Mutations in a minibinder against a TfoX N-terminal domain-containing protein

The target is a TfoX N-terminal domain-containing protein from Acidobacteriota, and the sequence used here may represent a single domain of it.

Target sequence: MKQKRSSPPKLPATSEQMKAWSAALAGEAGGWPQIKTRGFFGFTALYRNDRIFALLPRTRGMETANSLAFKLESAAASVRRRLEKDARIGSTQMQNARWFTFELSSDGDLHDALGWLSMAYEAAGKTTKSS

Starting design, an 85-residue minibinder: SEKEEAKKLLESFREKFDLPRLILVVISESLNENSTDEEIEKYVEDNADADEETKKEIVKELKKIFKFLKKNKLDFEEEVLKLLQ

This is the structural model for those sequences.
């Protein structure tokens, strides 16, 4: 019987505060060149040139209620060390997919969250020129 | 093996749409290998704000996954959880 698991692991509902933080981050990123946003399974997805680089909570949090996700195509050793030192960067399970999470706890975290989004945005623009 | 193929299908979906593995968890909250084509189509329509072509591709890939899992009596949620390991 496929229904024997009554409660699959679920991403938590996001908070009202995180919705406000997501809107602020999307507003800032919205001014970056070639940005497109779409609703995607409880998140606002951010794209650069049709390459997704972030998922901002809209109704669901990534891993925690106040966590967003961002993608780094390839992380240099120095960037990996920064990821490891930042306690707000979440589950290692996502690192194999080049996705990371960042958890916000206060308005003061917005600057650093935007910094990680900016890095993900830059990485999304670095495509191989091979045709 | 069927288990290796299930993993390949799930990873292929994730890679095609360039998504974190946790999005498959979200999908598993509402859909499974026994979902009808209509249920899959409605879910994607309600939950993906994408152009029609992209939504059709998502539906197509989910149907492919569920058809394989159902044929082989594999549980979608369990196979998704294995990816998180």

The site includes the target's Phe40, Phe41 and Phe43, on strands and a connecting loop, along with the nonpolar Leu11, Leu55, Met62 and Trp99 and the basic Lys10, Arg60 and Lys71. The binder meets it mainly through helix 2, the loop before that helix, and the end of helix 3 with the loop that follows. All structures and binding effects described here, however plausible, are computed predictions and not measurements. Each trial mutates the working design, meaning the best binder so far, and is compared with it.

Trial 1. Proline 20 to tyrosine and asparagine 32 to leucine: predicted binding is greatly reduced. In the starting design, Pro20 lies in the loop before helix 2, against the target's Leu55, Met94 and Trp99, while the loop residue Asn32 makes no lasting contact. The mutant cannot be placed reliably on the target, so its contacts are unknown. Tyrosine may be too large for the space proline fills, but the mutations are not tested separately. Neither is kept.

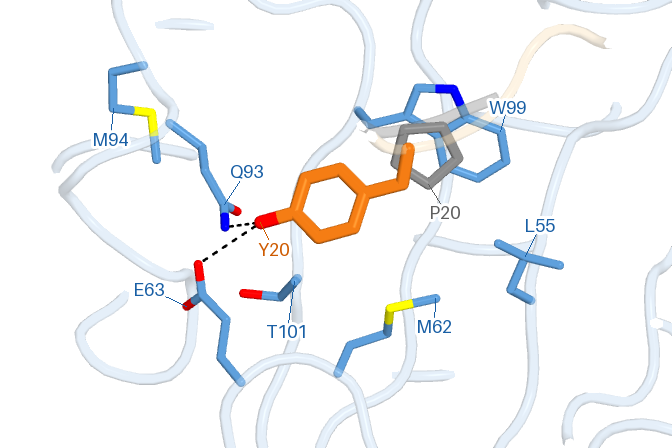
Proline 20 to tyrosine, with the old side chain in gray, the new one in orange, and target residues including Leu55, Met94 and Trp99 in blue. Each close-up shows one of several predicted models, with close polar atoms joined by dashes; the text follows the consensus of the predictions, so the two can differ.

Trial 2. Alanine 50 to valine leaves predicted binding essentially unchanged. The binder's Ala50, in the loop after helix 3, only grazes the target's Arg38, whereas valine rests against both Arg38 and Phe40. The added contact brings no clear benefit here, and the starting design remains the working design.

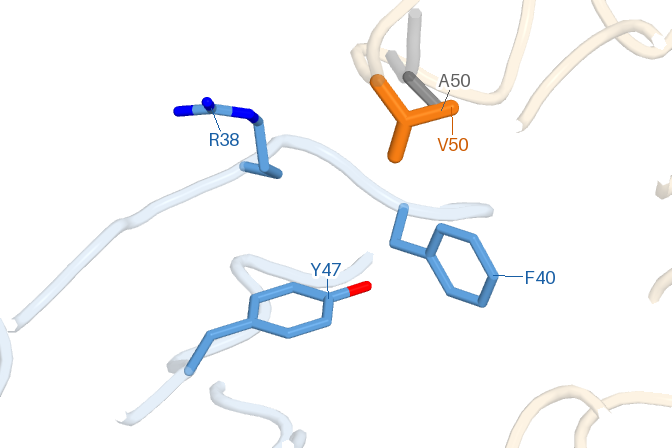
Alanine 50 to valine, beside the target's Arg38, Phe40 and Tyr47.

Trial 3. With leucine 22 to serine, predicted binding is improved. Leu22, on binder helix 2, touches the target's Leu11, Met62 and Met94. Serine keeps Leu11 and Met62 but gives up Met94, and the binder's neighbouring Ile23 gains contact with the target's Phe40. Replacing a bulky, branched side chain may let the helix settle more comfortably. Ser22 enters the working design.

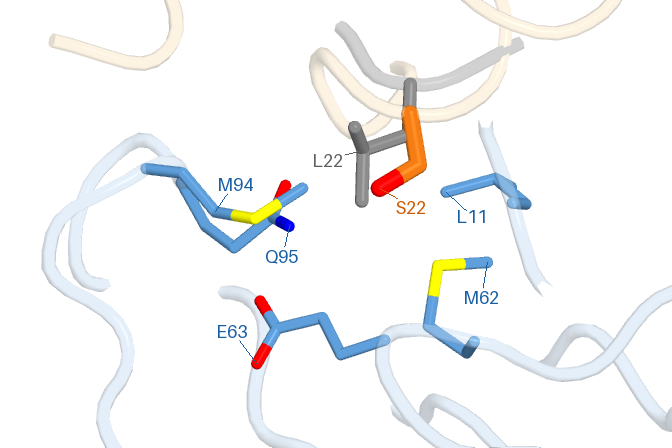
Leucine 22 to serine, with the target's Leu11, Met62 and Met94.

Trial 4. Serine 22 to glutamine is paired with alanine 50 to valine, and predicted binding is greatly improved. Glutamine retains the contacts with the target's Leu11 and Met62 and adds a hydrogen bond to the Met62 backbone, plausibly because its amide reaches farther than serine's hydroxyl. Valine trades a faint touch on the target's Arg38 for contact with Phe40. Its lack of effect in trial 2 points toward glutamine, although the two may act together. Both are carried forward.

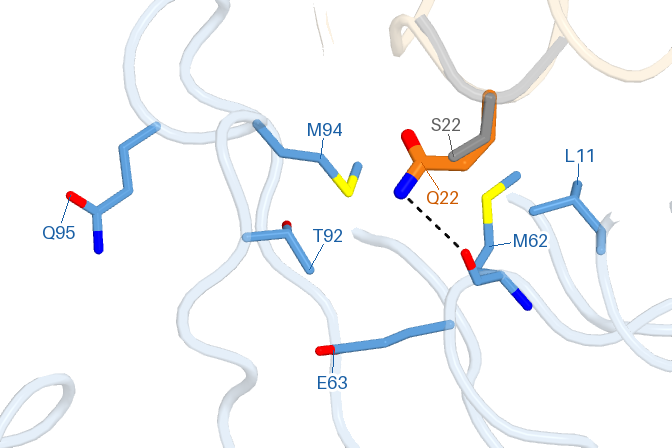
Serine 22 to glutamine, with the target's Leu11, Met62 and Glu63.

Trial 5. Isoleucine 58 to methionine reduces predicted binding. Either side chain reaches from binder helix 4 to the target's Phe40, so the contacts do not explain the loss. Flexible methionine may support the ring less firmly than branched isoleucine. The working design keeps Ile58.

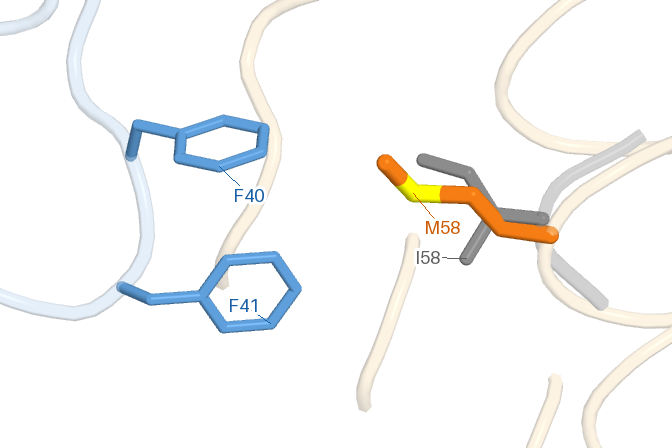
Isoleucine 58 to methionine, near the target's Phe40 and Phe41.

Trial 6. Isoleucine 23 to arginine: predicted binding is sharply reduced. Ile23, on binder helix 2, nestles among the target's Phe40, Phe41, Phe43 and Leu55. With arginine, no dependable bound arrangement emerges. The likely cause is the cost of burying a long, charged side chain among nonpolar groups that cannot replace its contacts with water. The mutation is dropped.

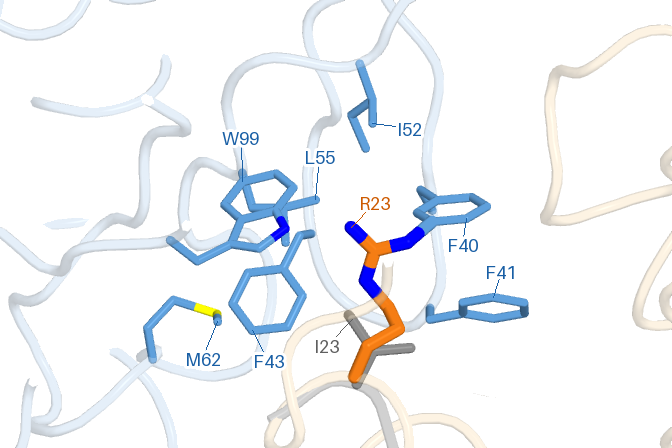
Isoleucine 23 to arginine, among the target's Phe40, Phe41, Phe43 and Leu55.

Trial 7. Combining valine 26 to leucine with alanine 48 to valine greatly reduces predicted binding. On binder helix 2, leucine keeps valine's contacts with the target's Phe41 and Arg60 and also reaches Leu11. Binder position 48, in the loop after helix 3, lies against the target's Phe40 and Phe41 before and after. Both side chains grow where contact already exists, so crowding at either is possible. The working design stays as it is.

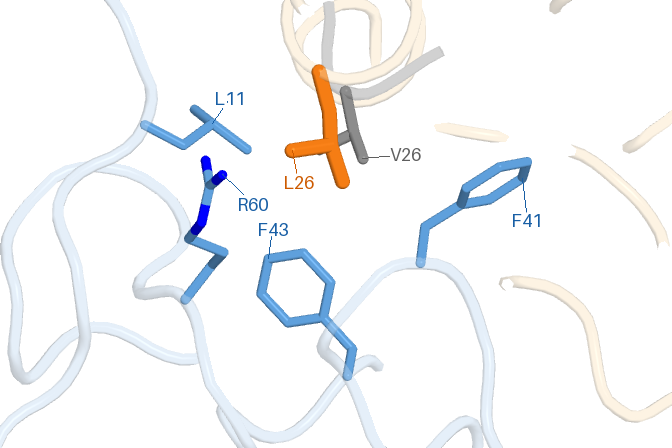
Valine 26 to leucine, with the target's Leu11, Phe41, Phe43 and Arg60.

Trial 8. After leucine 81 to glutamine and leucine 84 to phenylalanine, predicted binding is about the same. Both sit on binder helix 5. Position 81 loses its contact with the target's Pro8, and position 84 has no persistent partner in either form. The binder's Ile58 also loses touch with the target's Phe40. These losses appear tolerable, but nothing is carried forward.

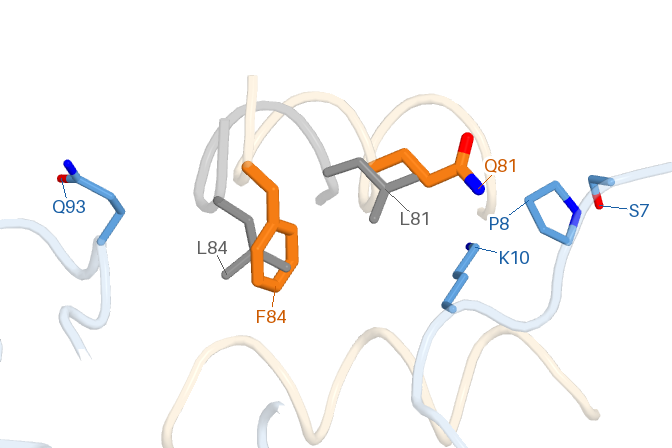
Leucine 81 to glutamine and leucine 84 to phenylalanine, with the target's Ser7, Pro8, Lys10 and Gln93.

Trial 9. Leucine 84 to phenylalanine, now alone, leaves predicted binding effectively unchanged. Neither side chain engages the target consistently, and the contact between binder Ile58 and target Phe40 again disappears. An aromatic ring presumably adds little without a surface to meet. The working design retains Leu84.

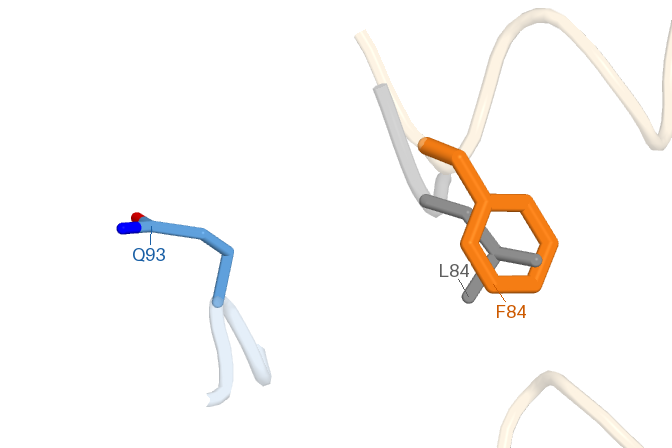
Leucine 84 to phenylalanine, with the target's Gln93.

Trial 10. Asparagine 47 to serine: predicted binding is much the same. Both residues, on binder helix 3, touch the target's Phe41 and form a backbone-to-backbone hydrogen bond with it. That bond needs no particular side chain, which may explain the tolerance. Binder Ile58 loses contact with target Phe40 here too, at no evident cost. Serine is not adopted.

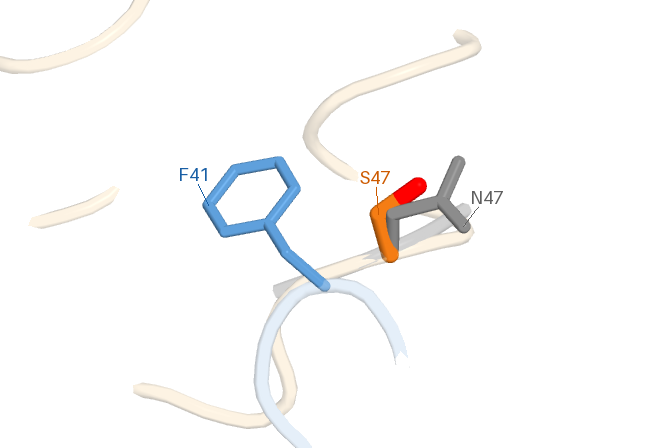
Asparagine 47 to serine, beside the target's Phe41.

Trial 11. With phenylalanine 17 to leucine and glutamate 29 to aspartate, predicted binding is reduced. Phe17, on binder helix 1, brushes the target's Ile52, and leucine loses that touch. On helix 2, aspartate preserves glutamate's contact with target Lys10 and salt bridge to target Arg60, and adds a salt bridge to Lys10. Binder Ile58 also gains contact with target Phe41. The contacts offer little explanation, though Phe17 might help support the binder's own fold. Both mutations are discarded.

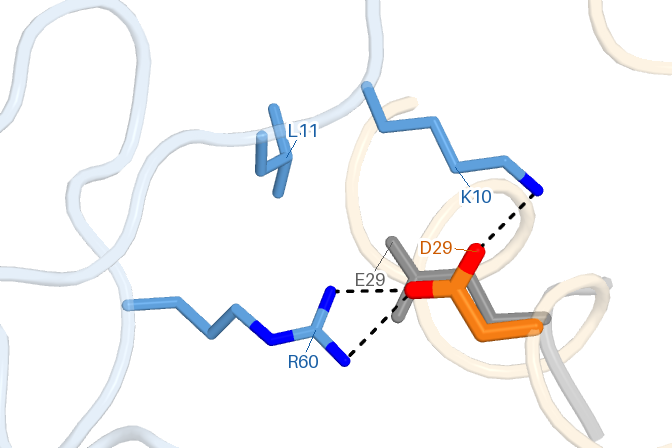
Glutamate 29 to aspartate, with the target's Lys10, Leu11 and Arg60.

Trial 12. Tyrosine 43 to glutamate and aspartate 49 to leucine together reduce predicted binding. Tyr43, on binder helix 3, leans against the target's Phe41, which glutamate scarcely reaches. At binder loop position 49, the contact and backbone hydrogen bond with the target's Gly39 both survive. Lost aromatic packing is the more visible explanation, although leucine may contribute. The working design is unaltered.

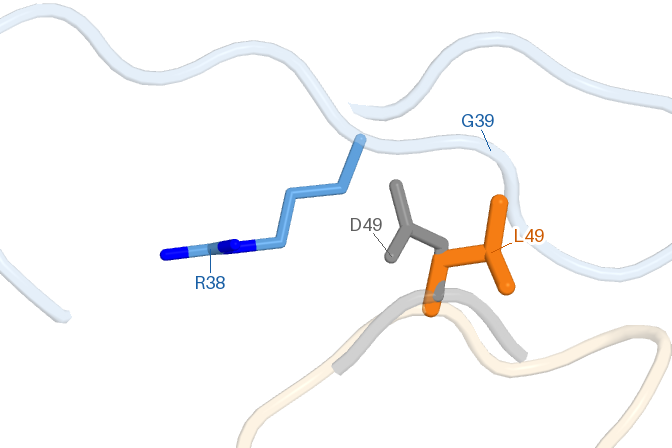
Aspartate 49 to leucine, next to the target's Arg38 and Gly39.

Trial 13. Arginine 21 to histidine and glutamine 22 to leucine: predicted binding is greatly reduced. On binder helix 2, histidine loses arginine's glancing contact with the target's Asn96. Leucine touches the target's Glu63 and Met94 as well as Leu11 and Met62, but its side chain cannot hydrogen-bond to the Met62 backbone. Elsewhere, binder Pro20 loses target Met62, while binder Glu29 gains a hydrogen bond to the backbone of target Leu11. The result fits the earlier suggestion that leucine suits position 22 poorly, though histidine's share is unknown. Neither is kept.

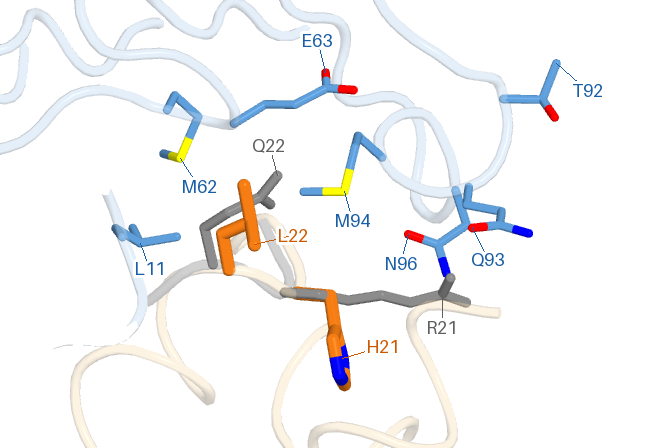
Glutamine 22 to leucine and arginine 21 to histidine, with the target's Leu11, Met62, Glu63, Met94 and Asn96.

Trial 14. Leucine 19 to glutamine is combined with glutamine 85 to phenylalanine, and predicted binding is strongly reduced. Binder position 19, in the loop before helix 2, still contacts the target's Phe40. At the binder's C-terminus, phenylalanine just skims the target's Gln93, where glutamine had no regular contact. A polar amide is probably a poorer neighbour for the Phe40 ring than leucine, but this trial does not isolate it. Both are set aside.

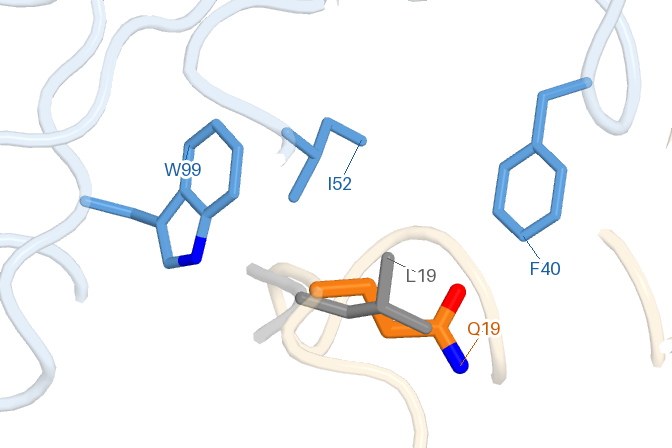
Leucine 19 to glutamine, with the target's Phe40, Ile52 and Trp99.

Trial 15. Proline 20 to lysine with leucine 81 to methionine greatly reduces predicted binding. In the working design, Pro20 fits against the target's Leu55, Met62 and Trp99, and Leu81 meets the target's Pro8. The mutant's placement is too uncertain to assign contacts. Position 81 tolerates a change in trial 8, while both trials replacing Pro20 fare badly, suggesting that the compact, rigid proline ring matters. The working design stands.

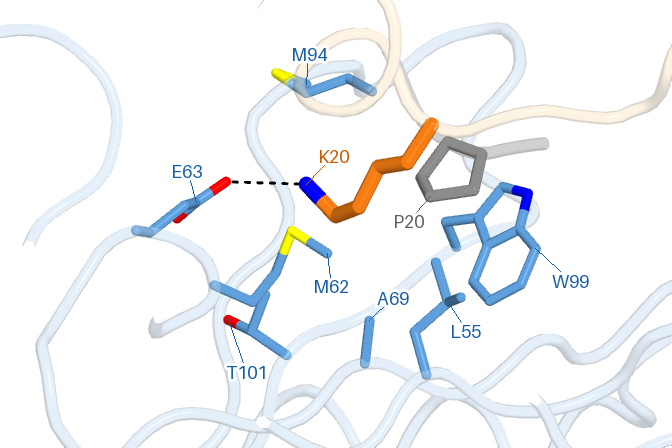
Proline 20 to lysine, near the target's Leu55, Met62 and Trp99.

Trial 16. With alanine 48 to isoleucine, predicted binding is greatly reduced. The residue still touches the target's Phe40 and Phe41. Binder Ile58 loses target Phe40, while binder Glu77 and Leu81 gain the target's Pro8 and Pro9, respectively. Losing the Ile58 contact costs little in other trials, so the likelier problem is too much bulk against the phenylalanines. Alanine stays in the working design.

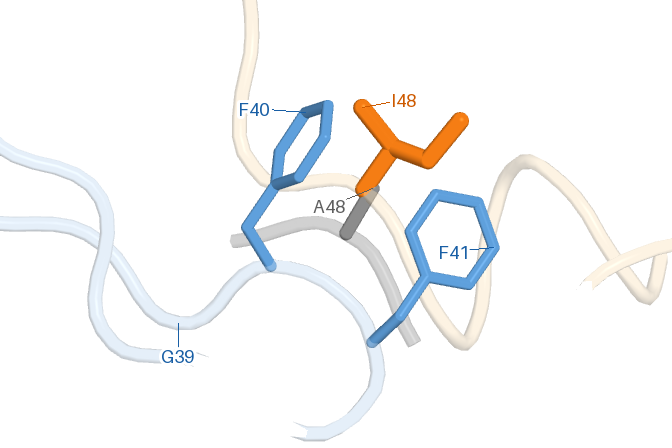
Alanine 48 to isoleucine, beside the target's Gly39, Phe40 and Phe41.

Trial 17. Glutamate 29 to arginine and glutamate 77 to phenylalanine: predicted binding is sharply reduced. Arginine removes the salt bridge to the target's Arg60 and puts a positive charge near the target's Lys10, which it still touches. On binder helix 5, phenylalanine reaches the target's Pro8, where glutamate had no stable contact. Charge reversal beside this basic patch is the probable cause, though it is not tested alone. Neither is carried forward.

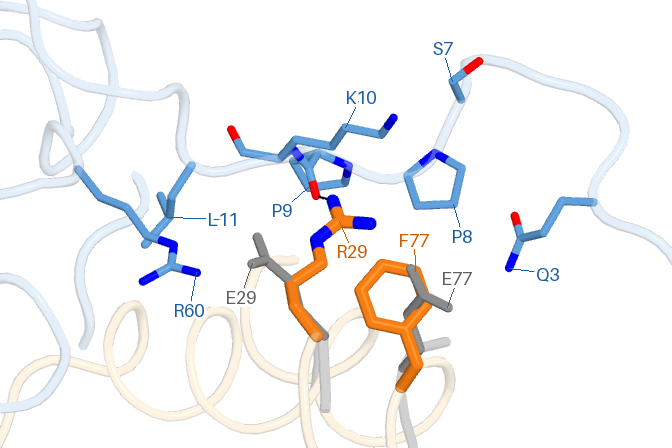
Glutamate 29 to arginine and glutamate 77 to phenylalanine, with the target's Pro8, Lys10 and Arg60.

Trial 18. After aspartate 18 to leucine and alanine 48 to leucine, predicted binding is greatly reduced. At binder loop position 18, leucine still touches the target's Lys71 and keeps a backbone hydrogen bond to Trp99, but loses the Lys71 salt bridge and the Ile52 contact. Binder Leu48 stays against the target's Phe40 and Phe41, while binder Val50 and Ile58 both lose Phe40. Lost charge pairing and crowding could each contribute. Both mutations are dropped.

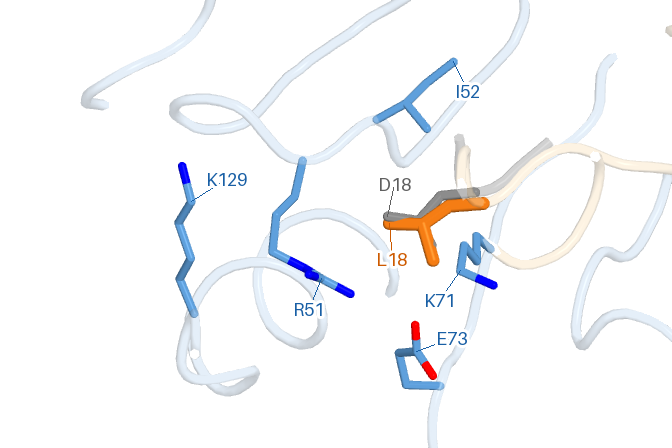
Aspartate 18 to leucine, with the target's Ile52 and Lys71.

The best design overall comes from trial 4. It differs from the start by leucine 22 to glutamine and alanine 50 to valine. Its predicted binding is greatly improved over the starting design, and its interface is modelled with confidence.

Final sequence: SEKEEAKKLLESFREKFDLPRQILVVISESLNENSTDEEIEKYVEDNADVDEETKKEIVKELKKIFKFLKKNKLDFEEEVLKLLQ

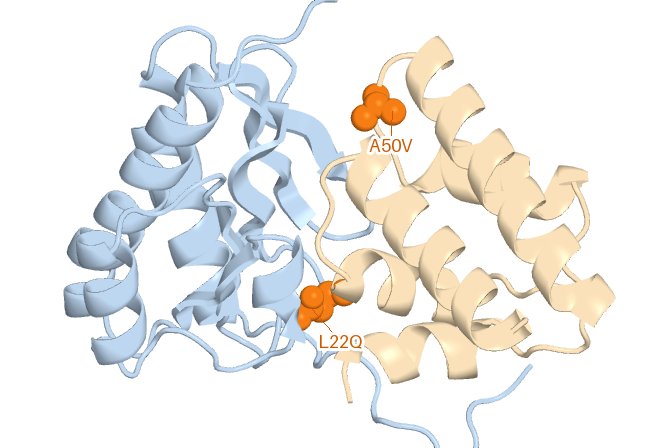
The whole final complex, with the target in pale blue, the binder in pale orange, and the binder's changed side chains, Gln22 and Val50, as orange spheres.

The predictions favor a binder that fits closely around this target's nonpolar surface. Compact Pro20 meets the target's Leu55, Met62 and Trp99, and hydrophobic Ile23 sits among its phenylalanines. The binder's Leu19, Val50 and Ile58 flank target Phe40, while its Val26, Ile27 and aromatic Tyr43 flank target Phe41. Binder position 48 touches both rings and does best as a small alanine, since every variant with a larger residue there fares much worse.

Among polar contacts, the predictions favor glutamine at binder position 22, alongside Val50, with a hydrogen bond to the target's Met62 backbone. They also support keeping the acidic Asp18 and Glu29 opposite the target's Lys71 and Arg60, although that evidence comes from paired mutations. Binder positions 47 and 49 supply backbone hydrogen bonds that survive the side-chain changes tried, and positions 81 and 84 appear to matter little. The changes to avoid are charge at position 23, bulk at 48, leucine at 22 and methionine at 58, and probably also replacing Pro20, making positions 19 or 43 strongly polar, or removing the salt bridges. For predicted binding, a side chain's size and chemistry appear to matter more than how many target residues it touches.